# Minibinder design against an HD-GYP domain-containing protein

The target is an HD-GYP domain-containing protein from Chloroflexota.

Target sequence: MGCKMFSKNSENLKQEVSEYVFKLANIAELREGDNSSHLIRIRAICHVLCLGLGIPKRESEIISIASQLHDVGKVFIPDEVLFLQGNYRDNDWLTIQKHTIDGSTFLRKTTSVYLQTGAIIAEFHHERYNGSGYPYGKREDEIPLAAKIFAVADVFDALVTPRPYKDLLDEKDAYELIVDSKGVLFDPKVVEVFKSKYKEIISIKNSQSN

Starting binder: DEDEDDDEEFERLMNEFFNDDDDDDDHRRFRRRFSRFQRRRILRIFRQLPKRAKRRILRIFRRRRPDSAYYIQRKLFL

Backbone model:
């Protein structure tokens, strides 16, 4: 009897949660300018990868929405470091790396599955499959699957998206770099799904340009 | 041996694009550079890549402007 009203309210609440997460992510990156299109594409690409990996629909939705929170820890980076634009000293680089742990710490004290998943992605999204990443140097299955999915989505989107610096990487080169980095930078299972879903993924990029 | 040549070429490009010893000119303080820790990480990761990936990266970087090469390395390795 009450399940029908709860089910409709549950769908509306999911839509509101998605919007609030998106707004939170945009606010957290506001000092760096408009990232809204990137966040929209990342959510969509992560969702495609999750489904291709056989992750259940509800969990796939949670991971894809939560992926937008990966950089919330940047709010803790001082302006003088955040705006260096590639003239980093070693201490500046170490400060930047902390956005992973600070973002996780910020999100983690919650009962929300979206924020808990976001904390996981924030903490581990710079880990690399061979252990060459940060902050811990985790490798292979020591890295949470959600973070491994995000890493492929984020790097691919960054390589193919136009920037003020102009040199859009050829989509073929970006694709081949992801594929050729299988088992070194990226999880082999995620890369195989990326390959099989590539037409879907590239259509997301084309529909959400800029 | 061929991998060693690729590794040496990549390090040469890194030094050419992002290691500017000419510090007597303030006009260059805004050019993009990697920290020593970033450089060490980038070089270590590049050496671990398969030959095909190394050759693709080298081809891309030889055709790119320094700012674009900087951005790609940040996103791929850092």
């Amino acid at each position: 009897m009450g399940c029908k009203m709860f089910s409709k309210n549950s769908e509306n609440l999911k839509q509101e949660v998605s919007e609030y997460v998106f707004k939170l992510a945009n606010i957290a990156e506001l000092r760096e300018g408009d990232n809204s299109s990137h966040l929209i594409r990342i959510r969509a690409i992560c969702h495609v990868l999750c489904l291709g990996l056989g992750i259940p629909k509800r969990e796939s939705e949670i991971i894809s929405i939560a992926s937008q929170l990966h950089d919330v820890g940047k709010v803790f980076i001082p302006d003088e470091v955040l705006f260096l634009q590639g003239n980093y000293r070693d201490n500046d680089w170490l400060t930047i790396q902390k956005h992973t742990i600070d973002g996780s710490t910020f999100l983690r004290k919650t009962t929300s599955v979206y924020l808990q998943t976001g904390a996981i992605i924030a903490e581990f999204h710079h880990e690399r499959y061979n252990g060459s990443g940060y902050p811990y140097g985790k490798r292979e299955d020591e890295i949470p699957l959600a973070a491994k999915i995000f890493a492929v989505a984020d790097v691919f989107d960054a390589l193919v998206t136009p920037r003020p610096y102009k040199d859009l990487l050829d989509e073929k080169d970006a694709y081949e770099l992801i594929v050729d980095s299988k088992g070194v930078l990226f999880d082999p299972k995620v890369v195989e799904v990326f390959k099989s879903k590539y037409k879907e993924i590239i259509s997301i990029k084309n529909s959400q340009s800029n | 041996d061929e991998d060693e040549d690729d590794d040496e070429e990549f390090e040469r490009l890194m030094n050419e694009f992002f290691n500017d010893d000419d510090d007597d000119d303030d006009h260059r303080r805004f050019r993009r550079r990697f920290s020593r820790f970033q450089r060490r990480r980038i070089l270590r990761i590049f050496r671990q890549l398969p030959k095909r990936a190394k050759r693709r990266i080298l081809r891309i970087f030889r055709r790119r402007r320094p700012d674009s090469a900087y951005y790609i390395q940040r996103k791929l390795f850092l």

All structures here are models, and all effects on binding are estimates that no experiment has tested.

## Variant 1

The binder's swaps are arginine 36 to leucine, phenylalanine 37 to leucine, arginine 41 to tyrosine and arginine 56 to alanine. In helix 2, Arg36 and Phe37 make backbone hydrogen bonds to the target's Asp90, Phe37 touches Leu94, and Arg41 bonds to the backbone of Ser132 and Gly133. Arg56, in helix 3, forms salt bridges with the target's Asp173 and Asp180.

This is a much poorer predicted binder than the starting design. Leu37 keeps its bond, but Leu36 does not, Tyr41 bonds only to Ser132, and Ala56 makes no lasting contact. Removing a positive charge from an acidic patch probably contributes.

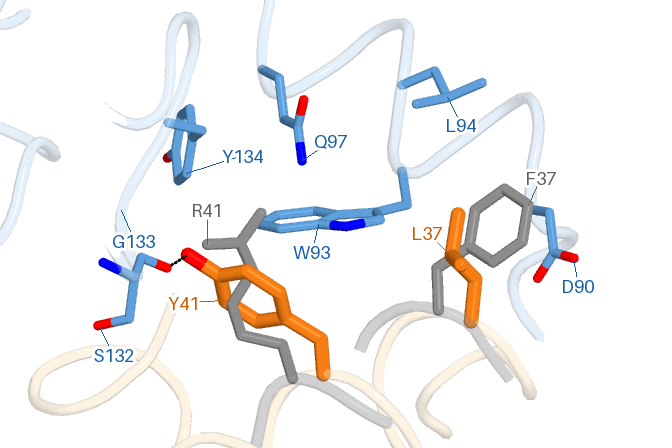
Arginine 41 to tyrosine and phenylalanine 37 to leucine near the target's Ser132, Gly133 and Trp93, with old side chains gray, new ones orange and target residues blue. Each close-up shows one of several predicted models, with close polar atoms joined by dashes; the text counts only contacts that most of the models share.

## Variant 2

Arginine 33 goes to glutamate, phenylalanine 34 to methionine, glutamine 38 to asparagine and arginine 64 to lysine. On the target, Arg33 bonds backbone to backbone with Gly86, Phe34 grazes Tyr88, Gln38 rests on Trp93, and Arg64 lies along Asp167 and Leu169 while bonding to the Leu168 backbone.

Predicted binding is poorer. Asn38 gains a hydrogen bond to Trp93, but Glu33 trades its bond for contact with Tyr88, and Met34 and Lys64 hold nothing steadily. Lysine lacks arginine's broad, flat tip, which may matter here.

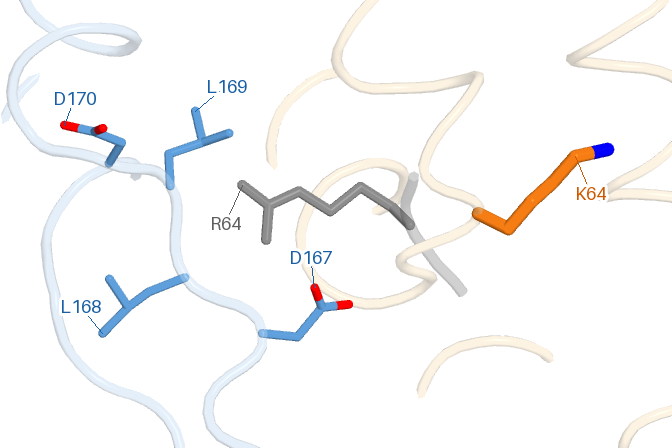
Arginine 64 to lysine beside the target's Asp167, Leu168 and Leu169.

## Variant 3

The swaps are serine 35 to alanine, arginine 36 to leucine, arginine 41 to leucine and arginine 56 to lysine. Ser35 and the Arg36 backbone hydrogen bond to the target's Asp90, Arg41 bonds to the Ser132 loop, and Arg56 bridges Asp173 and Asp180.

The result is a far poorer predicted binder. Ala35, Leu36 and Leu41 lose those hydrogen bonds, and Lys56 pairs with the target's Glu176 instead. Keeping that charge does not rescue the design, perhaps because so much polar anchoring disappears around helix 2.

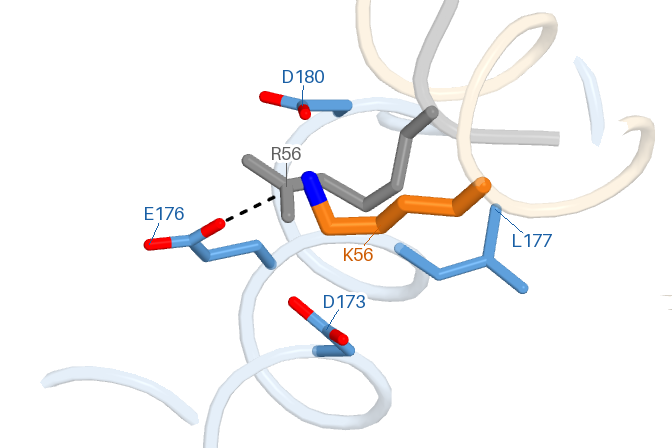
Arginine 56 to lysine among the target's Asp173, Glu176 and Asp180.

## Variant 4

Here serine 35 goes to leucine, arginine 41 to histidine, proline 50 to arginine and arginine 56 to lysine. Pro50, in the loop before helix 3, rests on the target's Val184. The others bond to its Asp90, Ser132 loop and acidic patch, respectively.

Predicted binding falls sharply, and the binder shifts position. His41 still bonds to Ser132 and Lys56 bridges Asp173 and Glu176, but Leu35 and the unchanged Phe37 let go of Asp90. Arg50 lands near the target's Lys182, where repulsion may add to the cost.

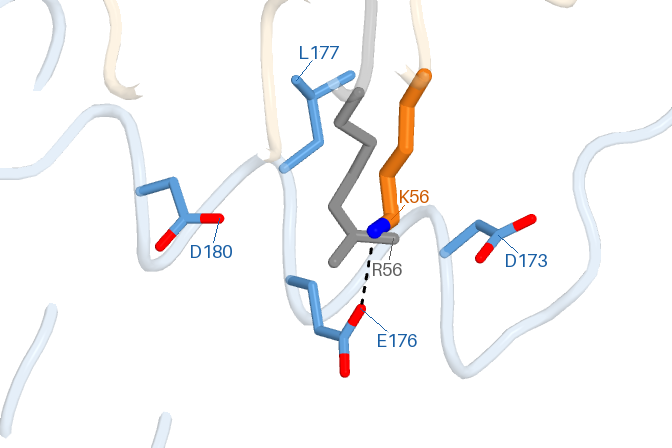
Arginine 56 to lysine, with the target's Asp173, Glu176, Leu177 and Asp180.

## Variant 5

This variant changes arginine 33 to leucine, proline 50 to alanine, alanine 53 to lysine and arginine 64 to glutamate. The old residues meet the target's Gly86, Val184, Asp180 and Asp167, in that order.

It is a much poorer predicted binder. The model cannot place it reliably, so contacts offer no explanation. Losing proline's rigidity and putting a negative charge near Asp167 are both plausible costs.

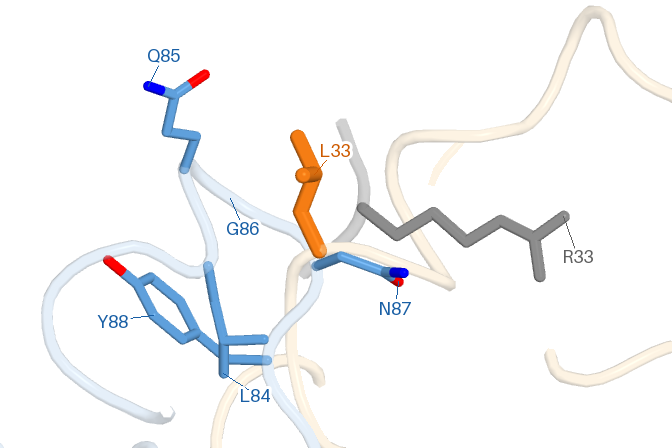
Arginine 33 to leucine, overlaid on the earlier design's pose beside the target's Gln85, Gly86 and Asn87.

## Variant 6

Phenylalanine 34 goes to leucine and phenylalanine 37 to threonine. Phe34 only brushes the target's Tyr88, while Phe37 sits against Asp90 and Leu94.

The pair makes a poorer predicted binder. Leu34 stays marginal. Thr37 adds a hydrogen bond to Asp90 and touches Trp93 but misses Leu94, suggesting that a polar bond may not replace nonpolar coverage here.

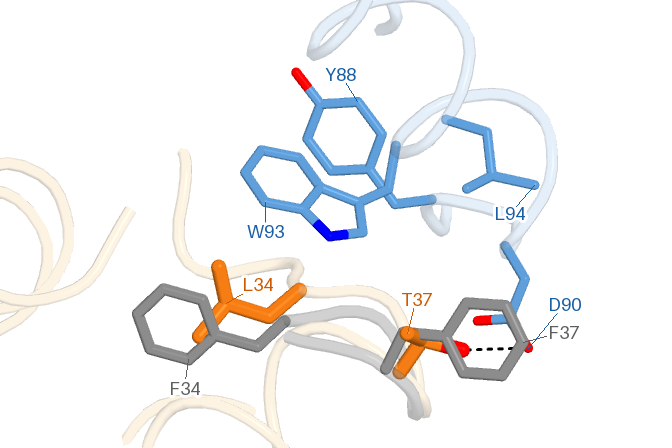
Phenylalanine 37 to threonine and phenylalanine 34 to leucine near the target's Tyr88, Asp90, Trp93 and Leu94.

## Variant 7

The swaps are arginine 56 to alanine and serine 68 to glutamate. Arg56 bridges the target's Asp173 and Asp180, and Ser68, in helix 4, hydrogen bonds to its Asp167.

Predicted binding is far poorer. Ala56 loses the salt bridges, and Glu68 merely skims the target's Tyr165. Both swaps make the binder less positive opposite an acidic surface, a likely reason for the drop.

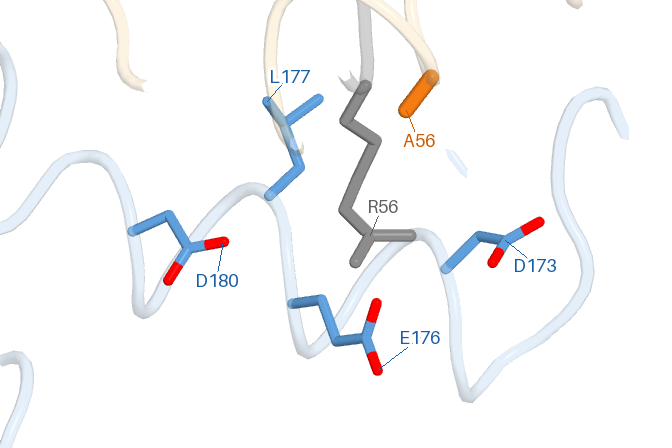
Arginine 56 to alanine facing the target's Asp173, Glu176 and Asp180.

## Variant 8

Phenylalanine 37 goes to methionine and alanine 53 to leucine. Phe37 contacts the target's Asp90 and Leu94, and Ala53, in helix 3, touches its Asp180.

This is a better predicted binder and becomes the best design so far, so both swaps carry forward. Met37 keeps the old contacts and adds Trp93, while Leu53 extends to Val184. The binder's Arg63 and Arg64 now pair with Asp173, which Arg56 releases. Fuller nonpolar contact probably helps, though neither swap is tested alone.

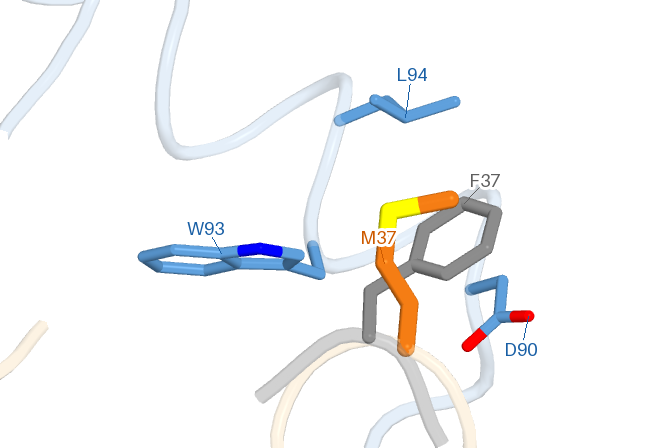
Phenylalanine 37 to methionine against the target's Asp90, Trp93 and Leu94.

## Variant 9

The swaps are arginine 33 to glycine, arginine 63 to lysine, serine 68 to glutamine and glutamine 73 to leucine. Arg33 now rests on the target's Asn87, Arg63 pairs with Asp173, and Ser68 bonds to the Asp167 backbone. Gln73 has no regular partner.

Predicted binding is better again, and this becomes the best design so far, with all four swaps kept. Gly33 makes a backbone hydrogen bond to Asn87, perhaps helped by glycine's flexibility. Lys63 and Gln68 give up their bonds and Leu73 gains no partner, so contacts explain the improvement only partly.

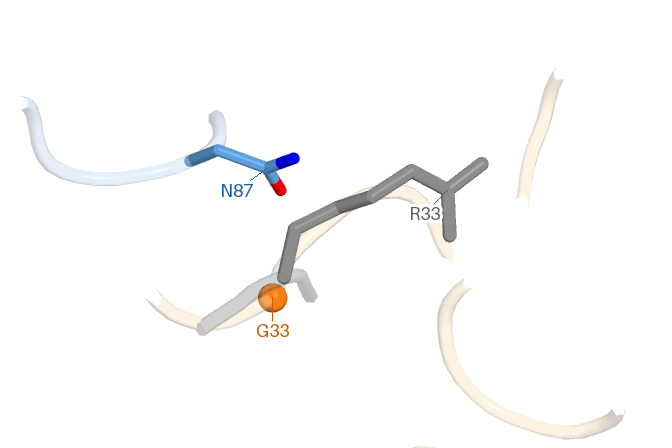
Arginine 33 to glycine next to the target's Asn87.

## Variant 10

Arginine 31 goes to lysine and tyrosine 70 to asparagine. Arg31 skims the target's loop from Gln85 to Asn87, and Tyr70 grazes its Tyr88.

The variant is about as good a predicted binder as the best design so far, which stays in place. Neither new residue keeps a contact, suggesting that these fringe positions contribute little.

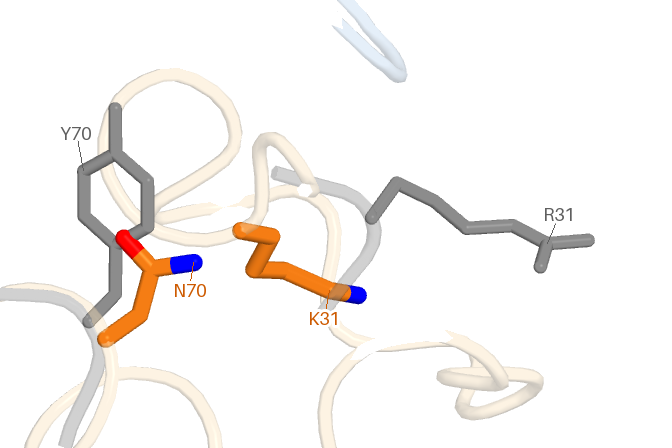
Arginine 31 to lysine and tyrosine 70 to asparagine, with the old binder overlaid on the new pose and no target residue near enough to draw.

## Variant 11

Arginine 65 goes to histidine and aspartate 67 to tyrosine. Arg65, in the loop before helix 4, forms a salt bridge with the target's Asp167, and Asp67 lightly touches its Tyr165.

Predicted binding is essentially unchanged, and neither swap is kept. His65 loses the bridge while Tyr67 settles against Tyr165. The effects may cancel, or both may be small.

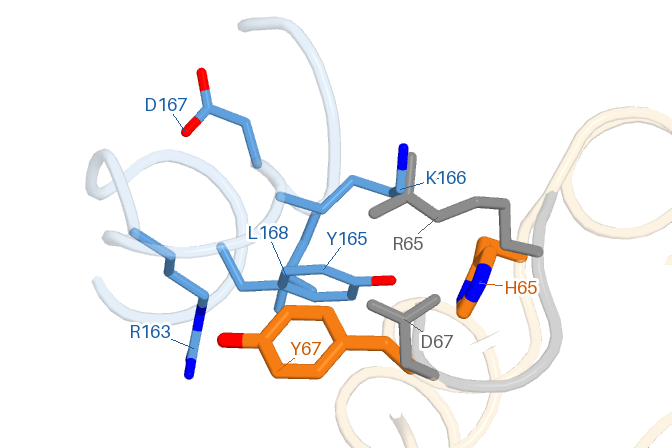
Aspartate 67 to tyrosine and arginine 65 to histidine near the target's Tyr165 and Asp167.

## Variant 12

The swaps are arginine 32 to histidine and leucine 53 to isoleucine. Arg32 hydrogen bonds to the backbone of the target's Leu84, and Leu53 covers its Asp180, Ser181 and Val184.

A poorer predicted binder results. His32 loses the bond, Ile53 misses Ser181, and the binder's Ile60 slips off Leu177. Histidine's shorter reach or isoleucine's branching near the backbone could be responsible.

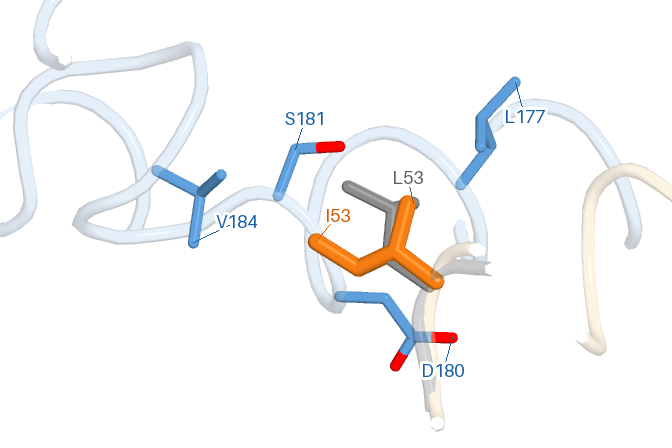
Leucine 53 to isoleucine beside the target's Asp180, Ser181 and Val184.

## Variant 13

Arginine 36 goes to lysine and leucine 76 to methionine. Their backbones bond to the target's Asp90 and Arg128, respectively, and Leu76, in helix 4, also touches Leu177.

The variant is neither a better nor a poorer predicted binder, and it is set aside. Both bonds survive, and Met76 also reaches the target's Leu185. These conservative swaps are probably tolerated because the bonds come from the main chain.

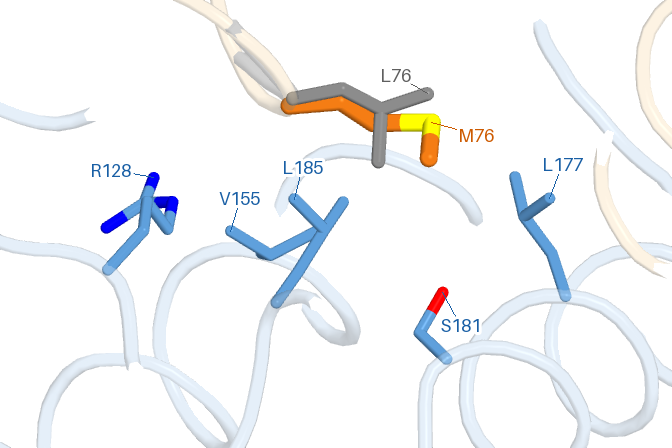
Leucine 76 to methionine near the target's Arg128, Leu177 and Leu185.

## Variant 14

Proline 50 goes to isoleucine and arginine 65 to tyrosine. Pro50 sits on the target's Val184, and Arg65 pairs with its Asp167.

Predicted binding is much poorer, and no dependable placement emerges. Variant 11 lost the Arg65 bridge without net harm, so suspicion falls on losing Pro50, which may shape the turn into helix 3. Tyr65 cannot be ruled out.

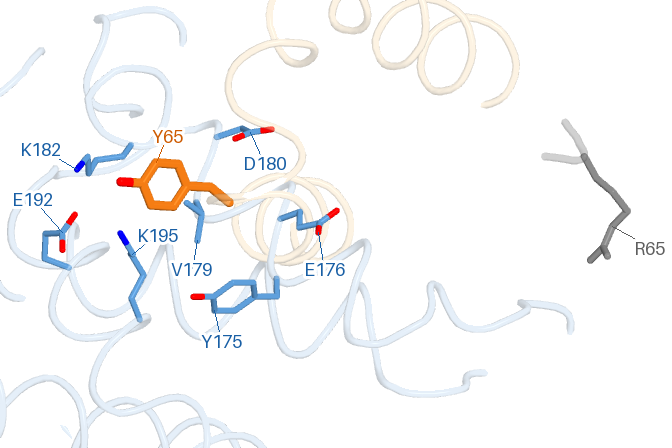
Arginine 65 to tyrosine, overlaid on the earlier design's pose, with the target's Tyr175, Glu176 and Val179 among the residues drawn.

## Variant 15

The swaps are arginine 32 to leucine, arginine 56 to tryptophan, isoleucine 60 to arginine and glutamine 68 to histidine. On the target, Arg32 bonds to Leu84, Arg56 bridges Glu176 and Asp180, Ile60 lies against Leu169 and Leu177, and Gln68 brushes Asp167.

This is a far poorer predicted binder. Leu32 touches Gln85 and His68 touches Lys166. Trp56 leans on Leu169 and Asp173 without salt bridges, while Arg60 leaves the leucines and pairs with Asp173, which the binder's Arg64 loses. Reversing the charged and nonpolar positions of helix 3 likely mismatches this surface.

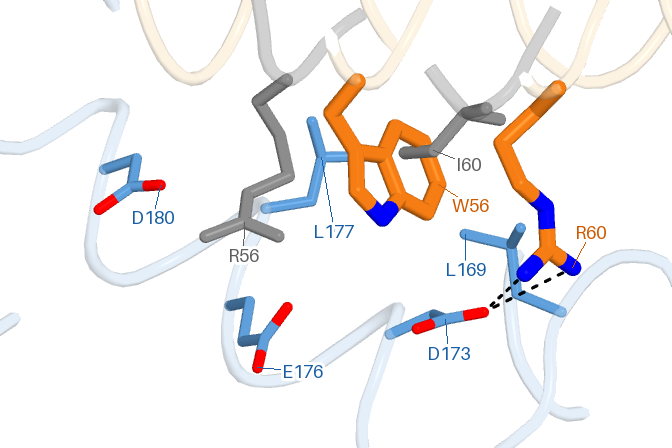
Arginine 56 to tryptophan and isoleucine 60 to arginine opposite the target's Leu169, Asp173, Leu177 and Asp180.

## Variant 16

Proline 50 goes to isoleucine, arginine 56 to tyrosine, isoleucine 57 to leucine and isoleucine 60 to serine. Pro50 meets the target's Val184, Arg56 bridges Glu176 and Asp180, Ile57 grazes Leu177, and Ile60 covers Leu169 and Leu177.

Predicted binding drops steeply, and the placement is too uncertain to read contacts from. Losing the rigid turn, the positive charge and a nonpolar anchor together is a plausible cause.

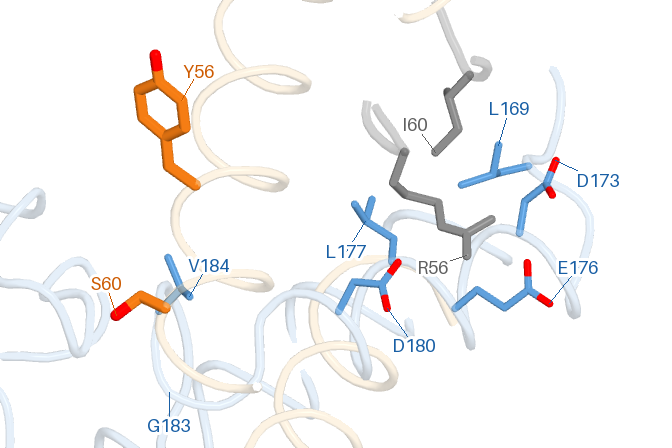
Arginine 56 to tyrosine and isoleucine 60 to serine, overlaid on the earlier design's pose near the target's Leu169, Glu176, Leu177 and Asp180.

## What this target wants from a binder

Variant 9 is the best design overall, a better predicted binder than the start with a confidently modeled interface. It carries Gly33, Met37, Leu53, Lys63, Gln68 and Leu73.

Final binder: DEDEDDDEEFERLMNEFFNDDDDDDDHRRFRRGFSRMQRRRILRIFRQLPKRLKRRILRIFRKRRPDQAYYILRKLFL

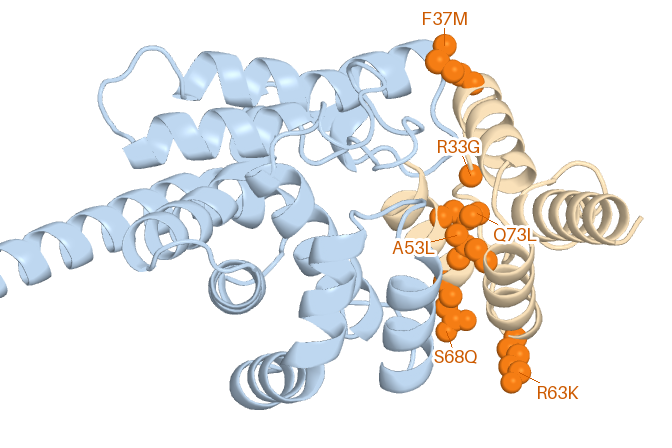
The final complex, with the target pale blue, the binder pale orange and side chains that differ from the start as orange spheres.

The predictions favor a helix 3 that matches the target's mix of acids and nonpolar residues: arginine at binder position 56 facing Glu176 and Asp180, leucine at 53 reaching Val184, and isoleucine at 60 over Leu169 and Leu177. Proline at 50 precedes this helix, and arginine at 64 follows it, pairing with the target's Asp173. Every variant replacing Arg56 or Pro50 is a much poorer predicted binder, although each also carries other swaps.

Around helix 2, the models favor a long, flexible nonpolar side chain at binder position 37 against the target's Trp93 and Leu94, serine at 35 bonding to Asp90, and arginines at 32 and 41 reaching the target's backbone. Glycine is accommodated at 33. Binder positions 31, 67 and 70 appear tolerant, as do 36 and 76 for conservative swaps.

The predictions argue against adding negative charge near the target's Asp167, shrinking the nonpolar anchors, or stripping the hydrogen bonds to its Asp90 and Ser132 loop.